# A nanobody against a RelE/ParE family toxin

The starting design is a 122-residue nanobody (VHH) modelled against a RelE/ParE family toxin from a type II toxin-antitoxin system. All structures and outcomes here are computed, and none has been measured. Residues are numbered sequentially along each chain, without an antibody numbering scheme.

Target: MRVEWNRTALDDRTAIIDYLIVRNPYVAEALLLRLIEAADALADFPLLARVGEDGTRELVTVPPYVLVYEVDEASETVRILRVWHAAQDRTGRR

Starting design: EVQVVESGGGLVQPGGSLRLSCAASGFEFSENVLGLGWYRQAPGNQHERVAIIYSSGKLDYPDSVKGRFTISRDNAKNTGYLQMNSLKSEDTAVYYCATLVSFPGELMGAYWGQGTQVTVSS

Predicted complex (target, then binder):
Amino acid sequence: MRVEWNRTALDDRTAIIDYLIVRNPYVAEALLLRLIEAADALADFPLLARVGEDGTRELVTVPPYVLVYEVDEASETVRILRVWHAAQDRTGRR
Amino acid sequence: EVQVVESGGGLVQPGGSLRLSCAASGFEFSENVLGLGWYRQAPGNQHERVAIIYSSGKLDYPDSVKGRFTISRDNAKNTGYLQMNSLKSEDTAVYYCATLVSFPGELMGAYWGQGTQVTVSS
């Protein structure tokens, strides 16, 4: 399958990287590479994370970060929908 | 060092069977393998998903092989298997095994074997 990042997920990733690059640019670069690598693994292992009630899947890739994705079998596409920090309040509707 | 080696390929007649093996070293299947998959690539094509087994026990087959191919794993031998029955000429390809591995406190990574040739010819 191919992997696509939607606009929201790209914005999430950019915000995370922008936050970290001020603190430690080497950590920020390493995290970016690891997020891309984890998303790319879904091309070959699309059903890795269980499907949730809303039809999305949540993969813990680089603790504490989570990739939210969906699998579109008809277009053979894994679509990354969100990236967020697991320690942030999930009940805040992220 | 994590390594993955495929074996069991060869020449077989249409309608025949082969069993591919995927031997892993450098880790234990039962603790660190999130998924084990078989993929194939014929000349001039991109690789195609053939069979995946996840640590949850979930199985994933495309329609092209469903009912003919069976993936399994033997954690005691650190080995995955692909049983291929009712082989057709369109199954001719190099078959690759991949393991998705996650060590505690580390990122997940996919480890690929070198491939094993399967040729189905009358």
């Amino acid at each position: 399958m191919r992997v696509e990042w939607n606009r929201t997920a790209l914005d999430d990733r950019t915000a995370i990287i922008d936050y970290l690059i001020v603190r430690n640019p080497y950590v920020a670069e390493a995290l970016l590479l690891r997020l891309i690598e984890a998303a790319d693994a879904l091309a070959d292992f699309p059903l890795l994370a269980r499907v949730g009630e809303d039809g999305t899947r949540e993969l813990v890739t680089v603790p504490p970060y989570v990739l939210v994705y969906e699998v579109d079998e008809a277009s053979e596409t894994v679509r990354i929908l969100r990236v967020w920090h697991a320690a942030q309040d999930r009940t805040g509707r992220r | 060092e994590v390594q993955v080696v495929e074996s069991g390929g060869g020449l077989v007649q249409p309608g025949g069977s082969l069993r591919l093996s995927c031997a892993a070293s450098g880790f234990e299947f039962s603790e660190n393998v999130l998924g084990l998959g078989w993929y194939r690539q014929a000349p001039g094509n991109q690789h195609e998903r053939v069979a995946i087994i996840y640590s949850s026990g979930k199985l994933d087959y495309p329609d092209s092989v469903k009912g003919r191919f069976t993936i399994s794993r033997d954690n005691a031998k650190n080995t995955g298997y692909l049983q291929m029955n009712s082989l057709k000429s369109e199954d001719t390809a190099v078959y690759y095994c991949a393991t998705l591995v996650s060590f505690p406190g580390e990122l997940m990574g996919a480890y690929w074997g070198q491939g094993t040739q399967v040729t189905v010819s009358s």

The binder sits where a target helix ends in a hydrophobic loop. Its CDR2 covers that loop: Ile52 rests on target Phe45, Lys58 and Asp60 lie against target Leu47, and Tyr54 spans target Phe45, Leu47 and Leu48 while hydrogen bonding to the Leu47 backbone. From CDR3, Leu100 meets target Ala41, Phe45 and Leu48, and Leu107 reaches target Arg34. Framework residues Tyr39, His47 and Trp112 surround target Asp44.

Each variant is made from the baseline, meaning the best design so far, and is compared with it.

## The target helix and Phe45

L107Q+A110T changes the binder leucine beside target Arg34 and an alanine with no stable target contact. When introduced into this binder, the pair improves predicted binding and becomes the baseline. Gln107 lies against target Glu37, Thr110 grazes target Ala41 and Phe45, and binder Met108 now reaches target Thr61. Glutamine may suit this charged stretch of helix better than leucine, though either substitution could be responsible.

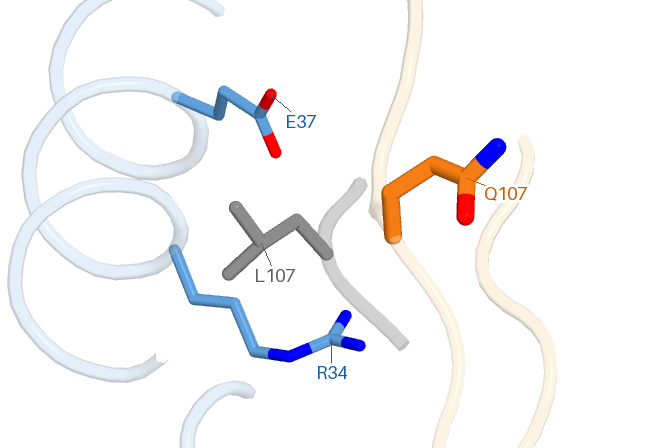
L107Q near target Arg34 and Glu37, with the previous binder laid onto the new pose (old side chain gray, new one orange, target residues blue). The close-ups each come from a single predicted structure, whose polar contacts are dashed; the description keeps to bonds found in a majority of the models.

I52L+L100F alters two binder residues on target Phe45, of which Leu100 also meets target Ala41 and Leu48. The combination is a large loss for predicted binding. No reliable pose emerges, so new contacts cannot be read. A phenyl ring may be too bulky for the space Leu100 fills, but this variant does not separate the two changes.

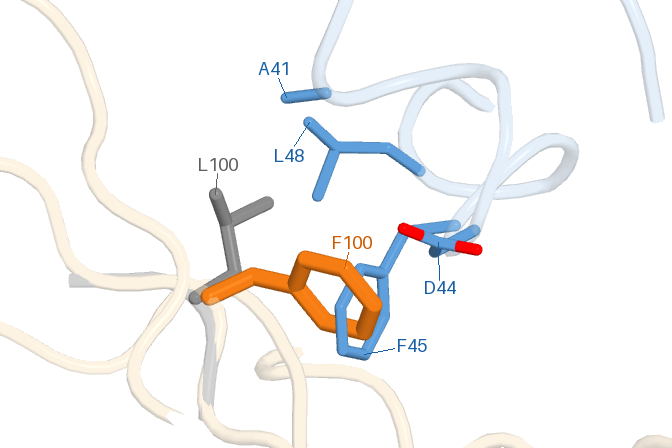
L100F laid onto the baseline pose, with target Ala41, Asp44, Phe45 and Leu48.

## CDR2 and the hydrophobic loop

Y54W+D60T replaces the binder tyrosine spanning the target loop and the aspartate next to target Leu47. Compared with the baseline, it is predicted to reduce affinity sharply. The binder can no longer be placed with confidence. Tryptophan is aromatic but larger, and it lacks tyrosine's hydroxyl, so it may fail to reproduce the fit and the backbone hydrogen bond.

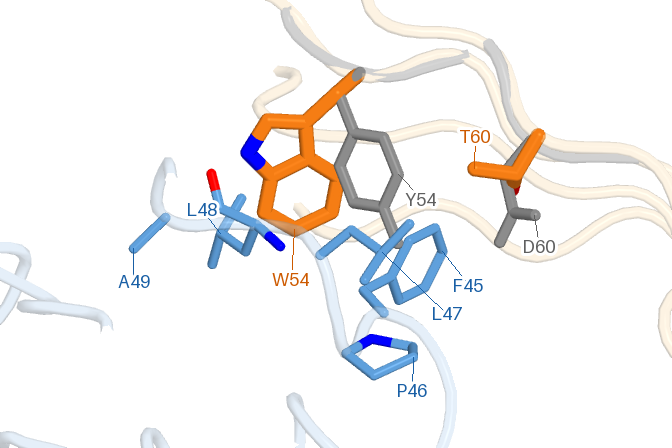
Y54W+D60T superposed on the baseline pose beside target Phe45 through Ala49.

Y54M+K58F exchanges the same tyrosine along with binder Lys58, both of which touch target Leu47. After these substitutions, the binder is expected to bind far more loosely. Its pose is uncertain. Methionine keeps hydrophobic character but has neither a flat ring nor a hydroxyl, which could matter here, and the new phenylalanine may also contribute.

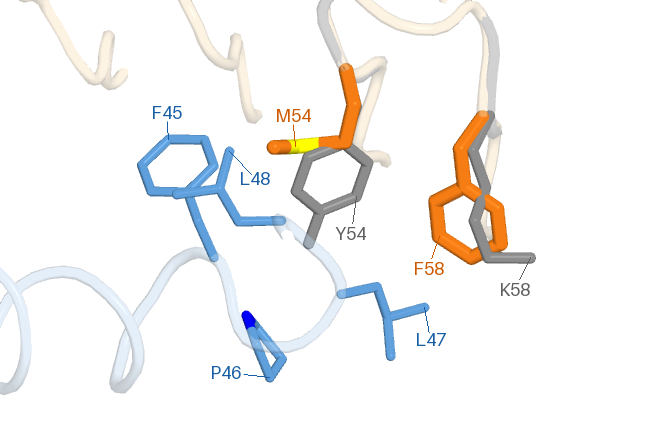
Y54M+K58F laid onto the baseline pose, with target Phe45 through Leu48.

Y54Q+T110L puts an amide in place of the tyrosine on the target loop and enlarges binder Thr110, which lightly touches target Ala41 and Phe45. The pair pushes predicted binding steeply downward. There is no dependable complex to inspect. Glutamine can hydrogen bond, but it probably covers the hydrophobic loop less well than a ring does, and the share due to Leu110 is unknown.

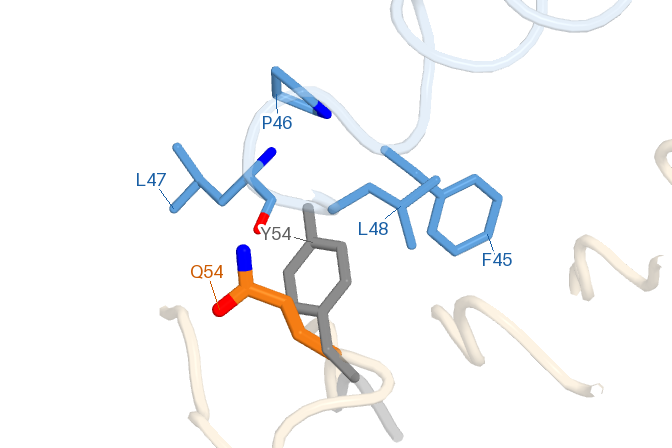
Y54Q overlaid on the baseline pose next to target Phe45 through Leu48.

## The CDRs around target Phe45 and Arg34

L100I+G105L changes the binder leucine on target Ala41, Phe45 and Leu48, and a glycine that brushes target Arg34. Modelled with the target, this variant appears to be a much weaker binder. Its placement is unreliable. Isoleucine branches closer to the backbone than leucine and may fit poorly, while a bulky residue at binder position 105 could disturb CDR3.

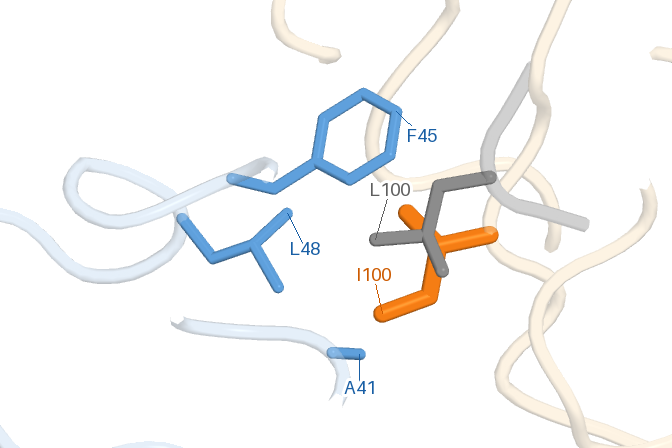
L100I with target Ala41, Phe45 and Leu48.

L36I+G37I affects adjacent CDR1 residues, both in marginal contact with target Phe45. Introducing them severely impairs modelled binding, and no clear pose results. A plausible cause is crowding where the binder previously had only a glycine, although the neighboring change cannot be excluded.

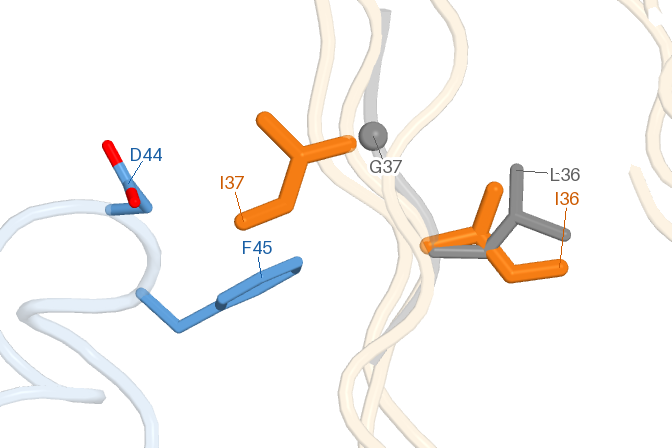
L36I+G37I laid onto the baseline pose near target Asp44 and Phe45.

K58L+Q107G swaps the binder lysine on target Leu47 and removes the side chain resting on target Glu37. This is a gain for predicted binding, and both substitutions enter the baseline. Leu58 keeps the contact with target Leu47, while Gly107 only skims target Arg34. Pairing leucine with leucine may be more favorable than holding a charged lysine there, and glycine may let CDR3 relax, but the two effects are not separated.

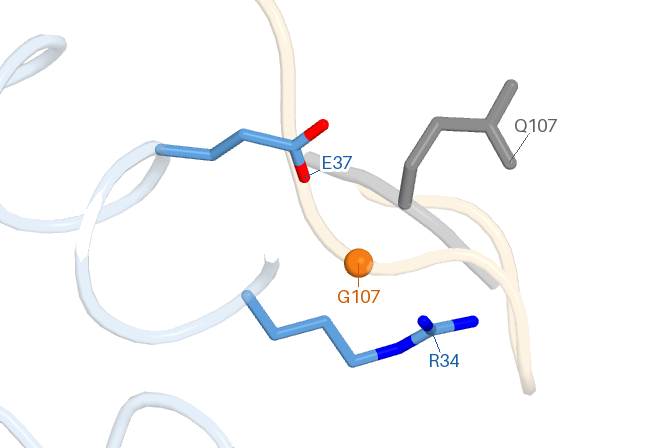
Q107G beside target Arg34 and Glu37.

G35Y+Y54H adds a ring at a CDR1 glycine that grazes target Phe45, and replaces the tyrosine on target Phe45, Leu47 and Leu48. Relative to the new baseline, affinity is predicted to fall greatly. The variant has no trustworthy pose. Binder position 35 may lack room for a side chain, and histidine may be too short and polar to stand in for Tyr54.

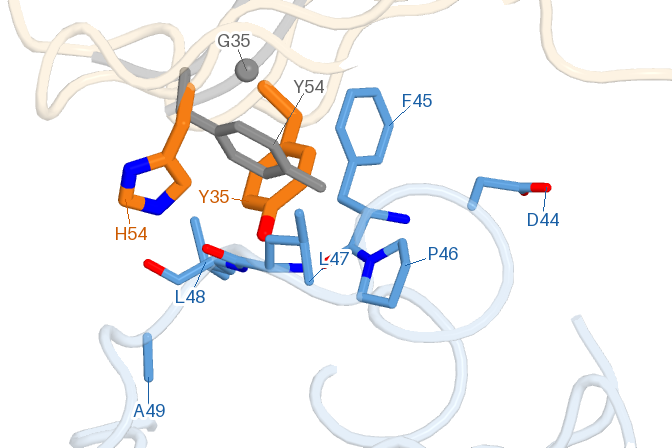
G35Y+Y54H superposed on the baseline pose, with target Asp44 through Ala49.

G35N+A98G changes that glycine again, together with binder Ala98, which sits against target Phe45. After the change, the modelled binder likely holds on much more loosely. With no settled pose, the cause can only be inferred: asparagine may crowd the target ring, while losing the alanine methyl may leave a gap beside it.

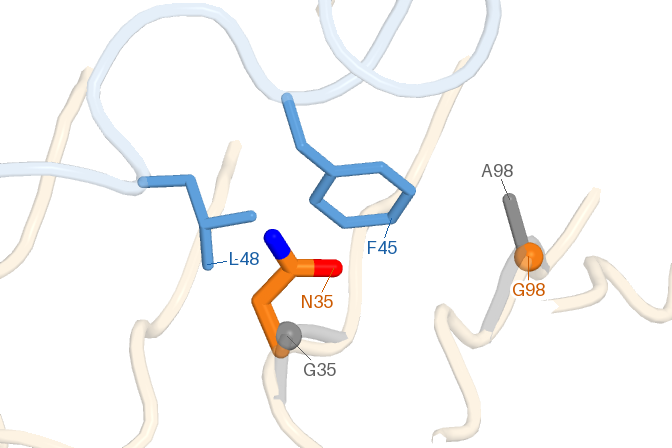
G35N+A98G laid onto the baseline pose near target Phe45 and Leu48.

## CDR3 at the rim of the interface

V33L+S102L substitutes two binder residues that have no consistent contact with the target. Together they push predicted binding upward and are carried into the baseline. Leu33 still makes no steady contact, but Leu102 now packs against target Thr61. That added nonpolar contact is the likelier explanation, though an indirect effect of Leu33 remains possible.

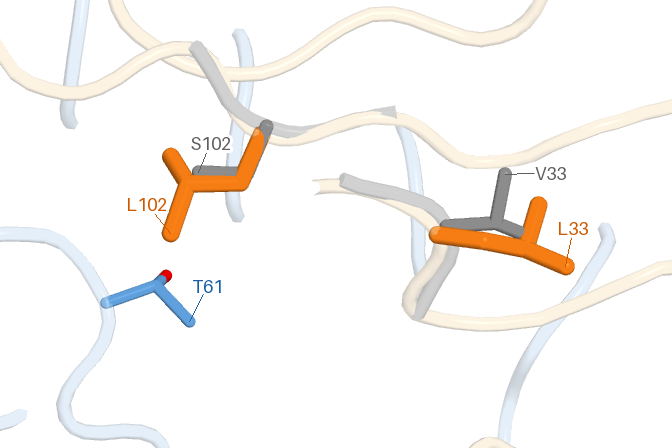
V33L+S102L with target Thr61.

E106Q+T110R alters two light contacts, those of binder Glu106 with target Arg34 and Glu37 and of binder Thr110 with target Ala41 and Phe45. In the modelled complex, the variant seems about equally good as a binder, so the baseline stays. Gln106 brushes target Arg34. Arg110 lies along target Ala41 and Asp44, forms a salt bridge with that aspartate, and hydrogen bonds to the backbone of target Asp40. The cost of desolvating and ordering an arginine may cancel these additions, or E106Q may offset them.

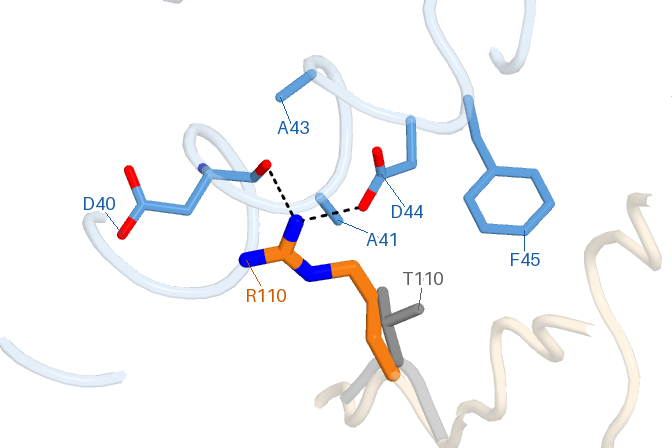
T110R with target Asp40, Ala41, Ala43, Asp44 and Phe45.

## Packing across the loop and helix

L36V+Y54I shortens a binder leucine at the edge of target Phe45 and replaces the tyrosine that spans the target loop. In this binder, the pair greatly impairs predicted binding. Val36 still grazes target Phe45, but Ile54 keeps only target Leu48, losing Phe45, Leu47 and the backbone hydrogen bond. This suggests that tyrosine's reach and hydrogen bonding both matter, in line with the other variants at position 54.

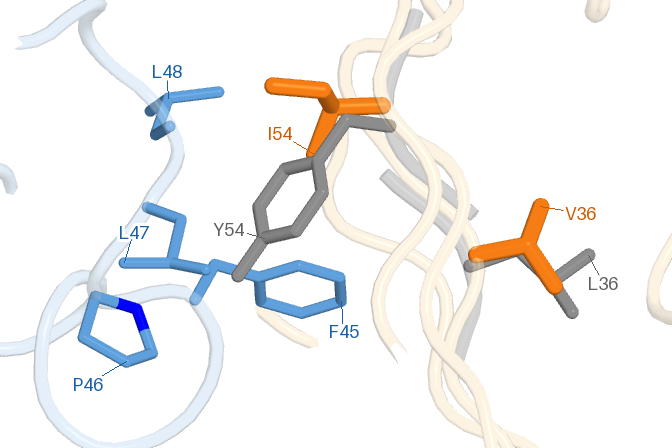
L36V+Y54I beside target Phe45 through Leu48.

I52L+G105A changes the binder isoleucine on target Phe45 and the glycine close to target Arg34. The pair is roughly binding-neutral in the prediction and is not carried forward. Leu52 keeps the packing on target Phe45, and Ala105 makes a backbone hydrogen bond to target Arg34. Since leucine appears tolerated at position 52, L100F is the likelier cause of the earlier I52L+L100F loss.

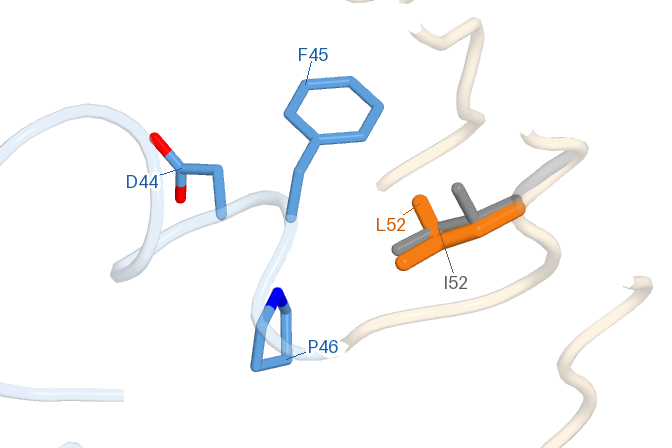
I52L with target Asp44, Phe45 and Pro46.

L100V+G107A trims the binder leucine on target Ala41, Phe45 and Leu48, and adds a methyl to the glycine that skims target Arg34 and Glu37. Compared with the baseline, it is predicted to reduce affinity. Val100 no longer reaches target Ala41, while Ala107 meets target Arg34 and Val62. Binder Met108 gains packing on target Leu48 and Leu59 and a backbone hydrogen bond with target Thr61. However, binder Leu34, Asp60 and Leu102 lose their packing on target Leu48, Leu47 and Thr61, respectively. Valine may underfill its site, and the rearranged contacts apparently do not compensate.

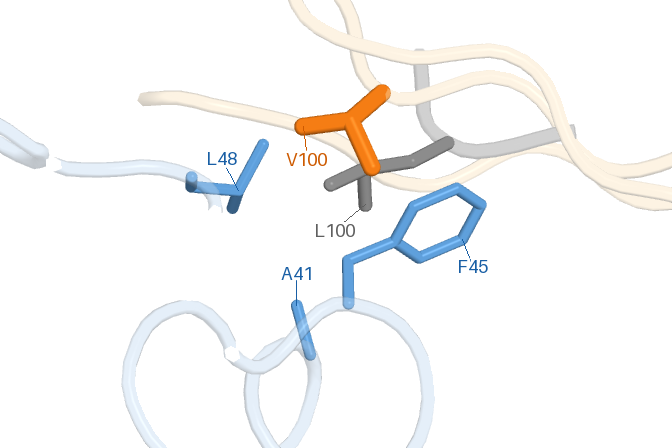
L100V with target Ala41, Phe45 and Leu48.

G35A+L102P changes the binder glycine bordering target Phe45 and the leucine on target Thr61. After these substitutions, the binder is expected to bind much more loosely. Ala35 packs against target Phe45, but binder Ala98 loses that ring, binder Leu100 loses target Ala41, and Pro102 has no stable contact. Even a methyl at position 35 may shift how the ring sits, and proline may also distort CDR3.

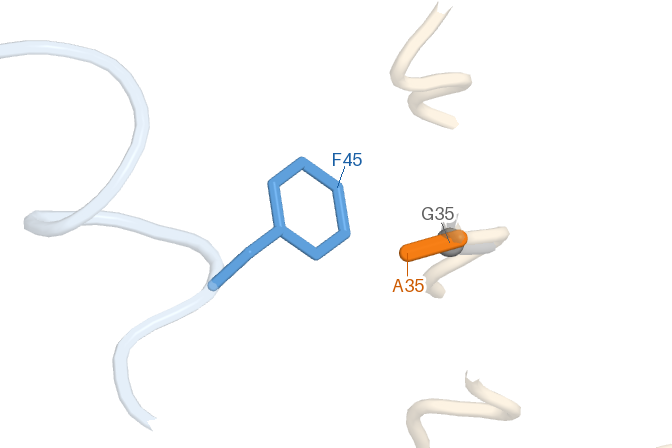
G35A next to target Phe45.

## The interface as a whole

The best design is the baseline reached with V33L+S102L. It differs from the start by V33L+K58L+S102L+L107G+A110T, is predicted to bind far better, and has a confidently modelled interface.

Final design: EVQVVESGGGLVQPGGSLRLSCAASGFEFSENLLGLGWYRQAPGNQHERVAIIYSSGLLDYPDSVKGRFTISRDNAKNTGYLQMNSLKSEDTAVYYCATLVLFPGEGMGTYWGQGTQVTVSS

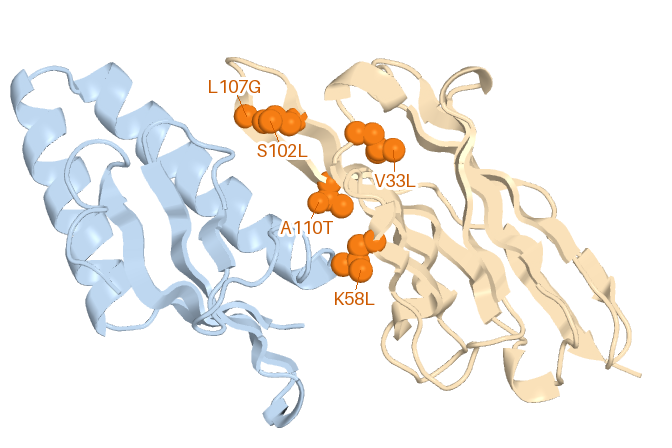
The whole final complex, with the target pale blue, the binder pale orange and side chains that differ from the start as orange spheres.

The predictions favor a close hydrophobic fit around target Phe45, Leu47 and Leu48. Substitutions come in pairs throughout, so preferences at single positions are inferences. The clearest are binder Tyr54, which combines ring packing with a hydrogen bond to the target backbone, and Leu100, whose shape links the loop to target Ala41. Binder Ala98 and either isoleucine or leucine at position 52 complete the packing on target Phe45.

Around that core, the favored design places binder Leu34 on target Leu48, Leu58 and Asp60 on target Leu47, Leu102 on target Thr61, and Met108 across target Glu37, Ala38 and Thr61. Framework Tyr39 and Trp112 hold target Asp44. Binder position 107 seems to need no side chain, and the variants that add polar bonds from positions 105 and 110 bring no net predicted gain.

The changes to avoid in the binder, as far as the predictions go, are replacing Tyr54, reshaping Leu100, adding side chains at Gly35 or Gly37, and putting proline at position 102.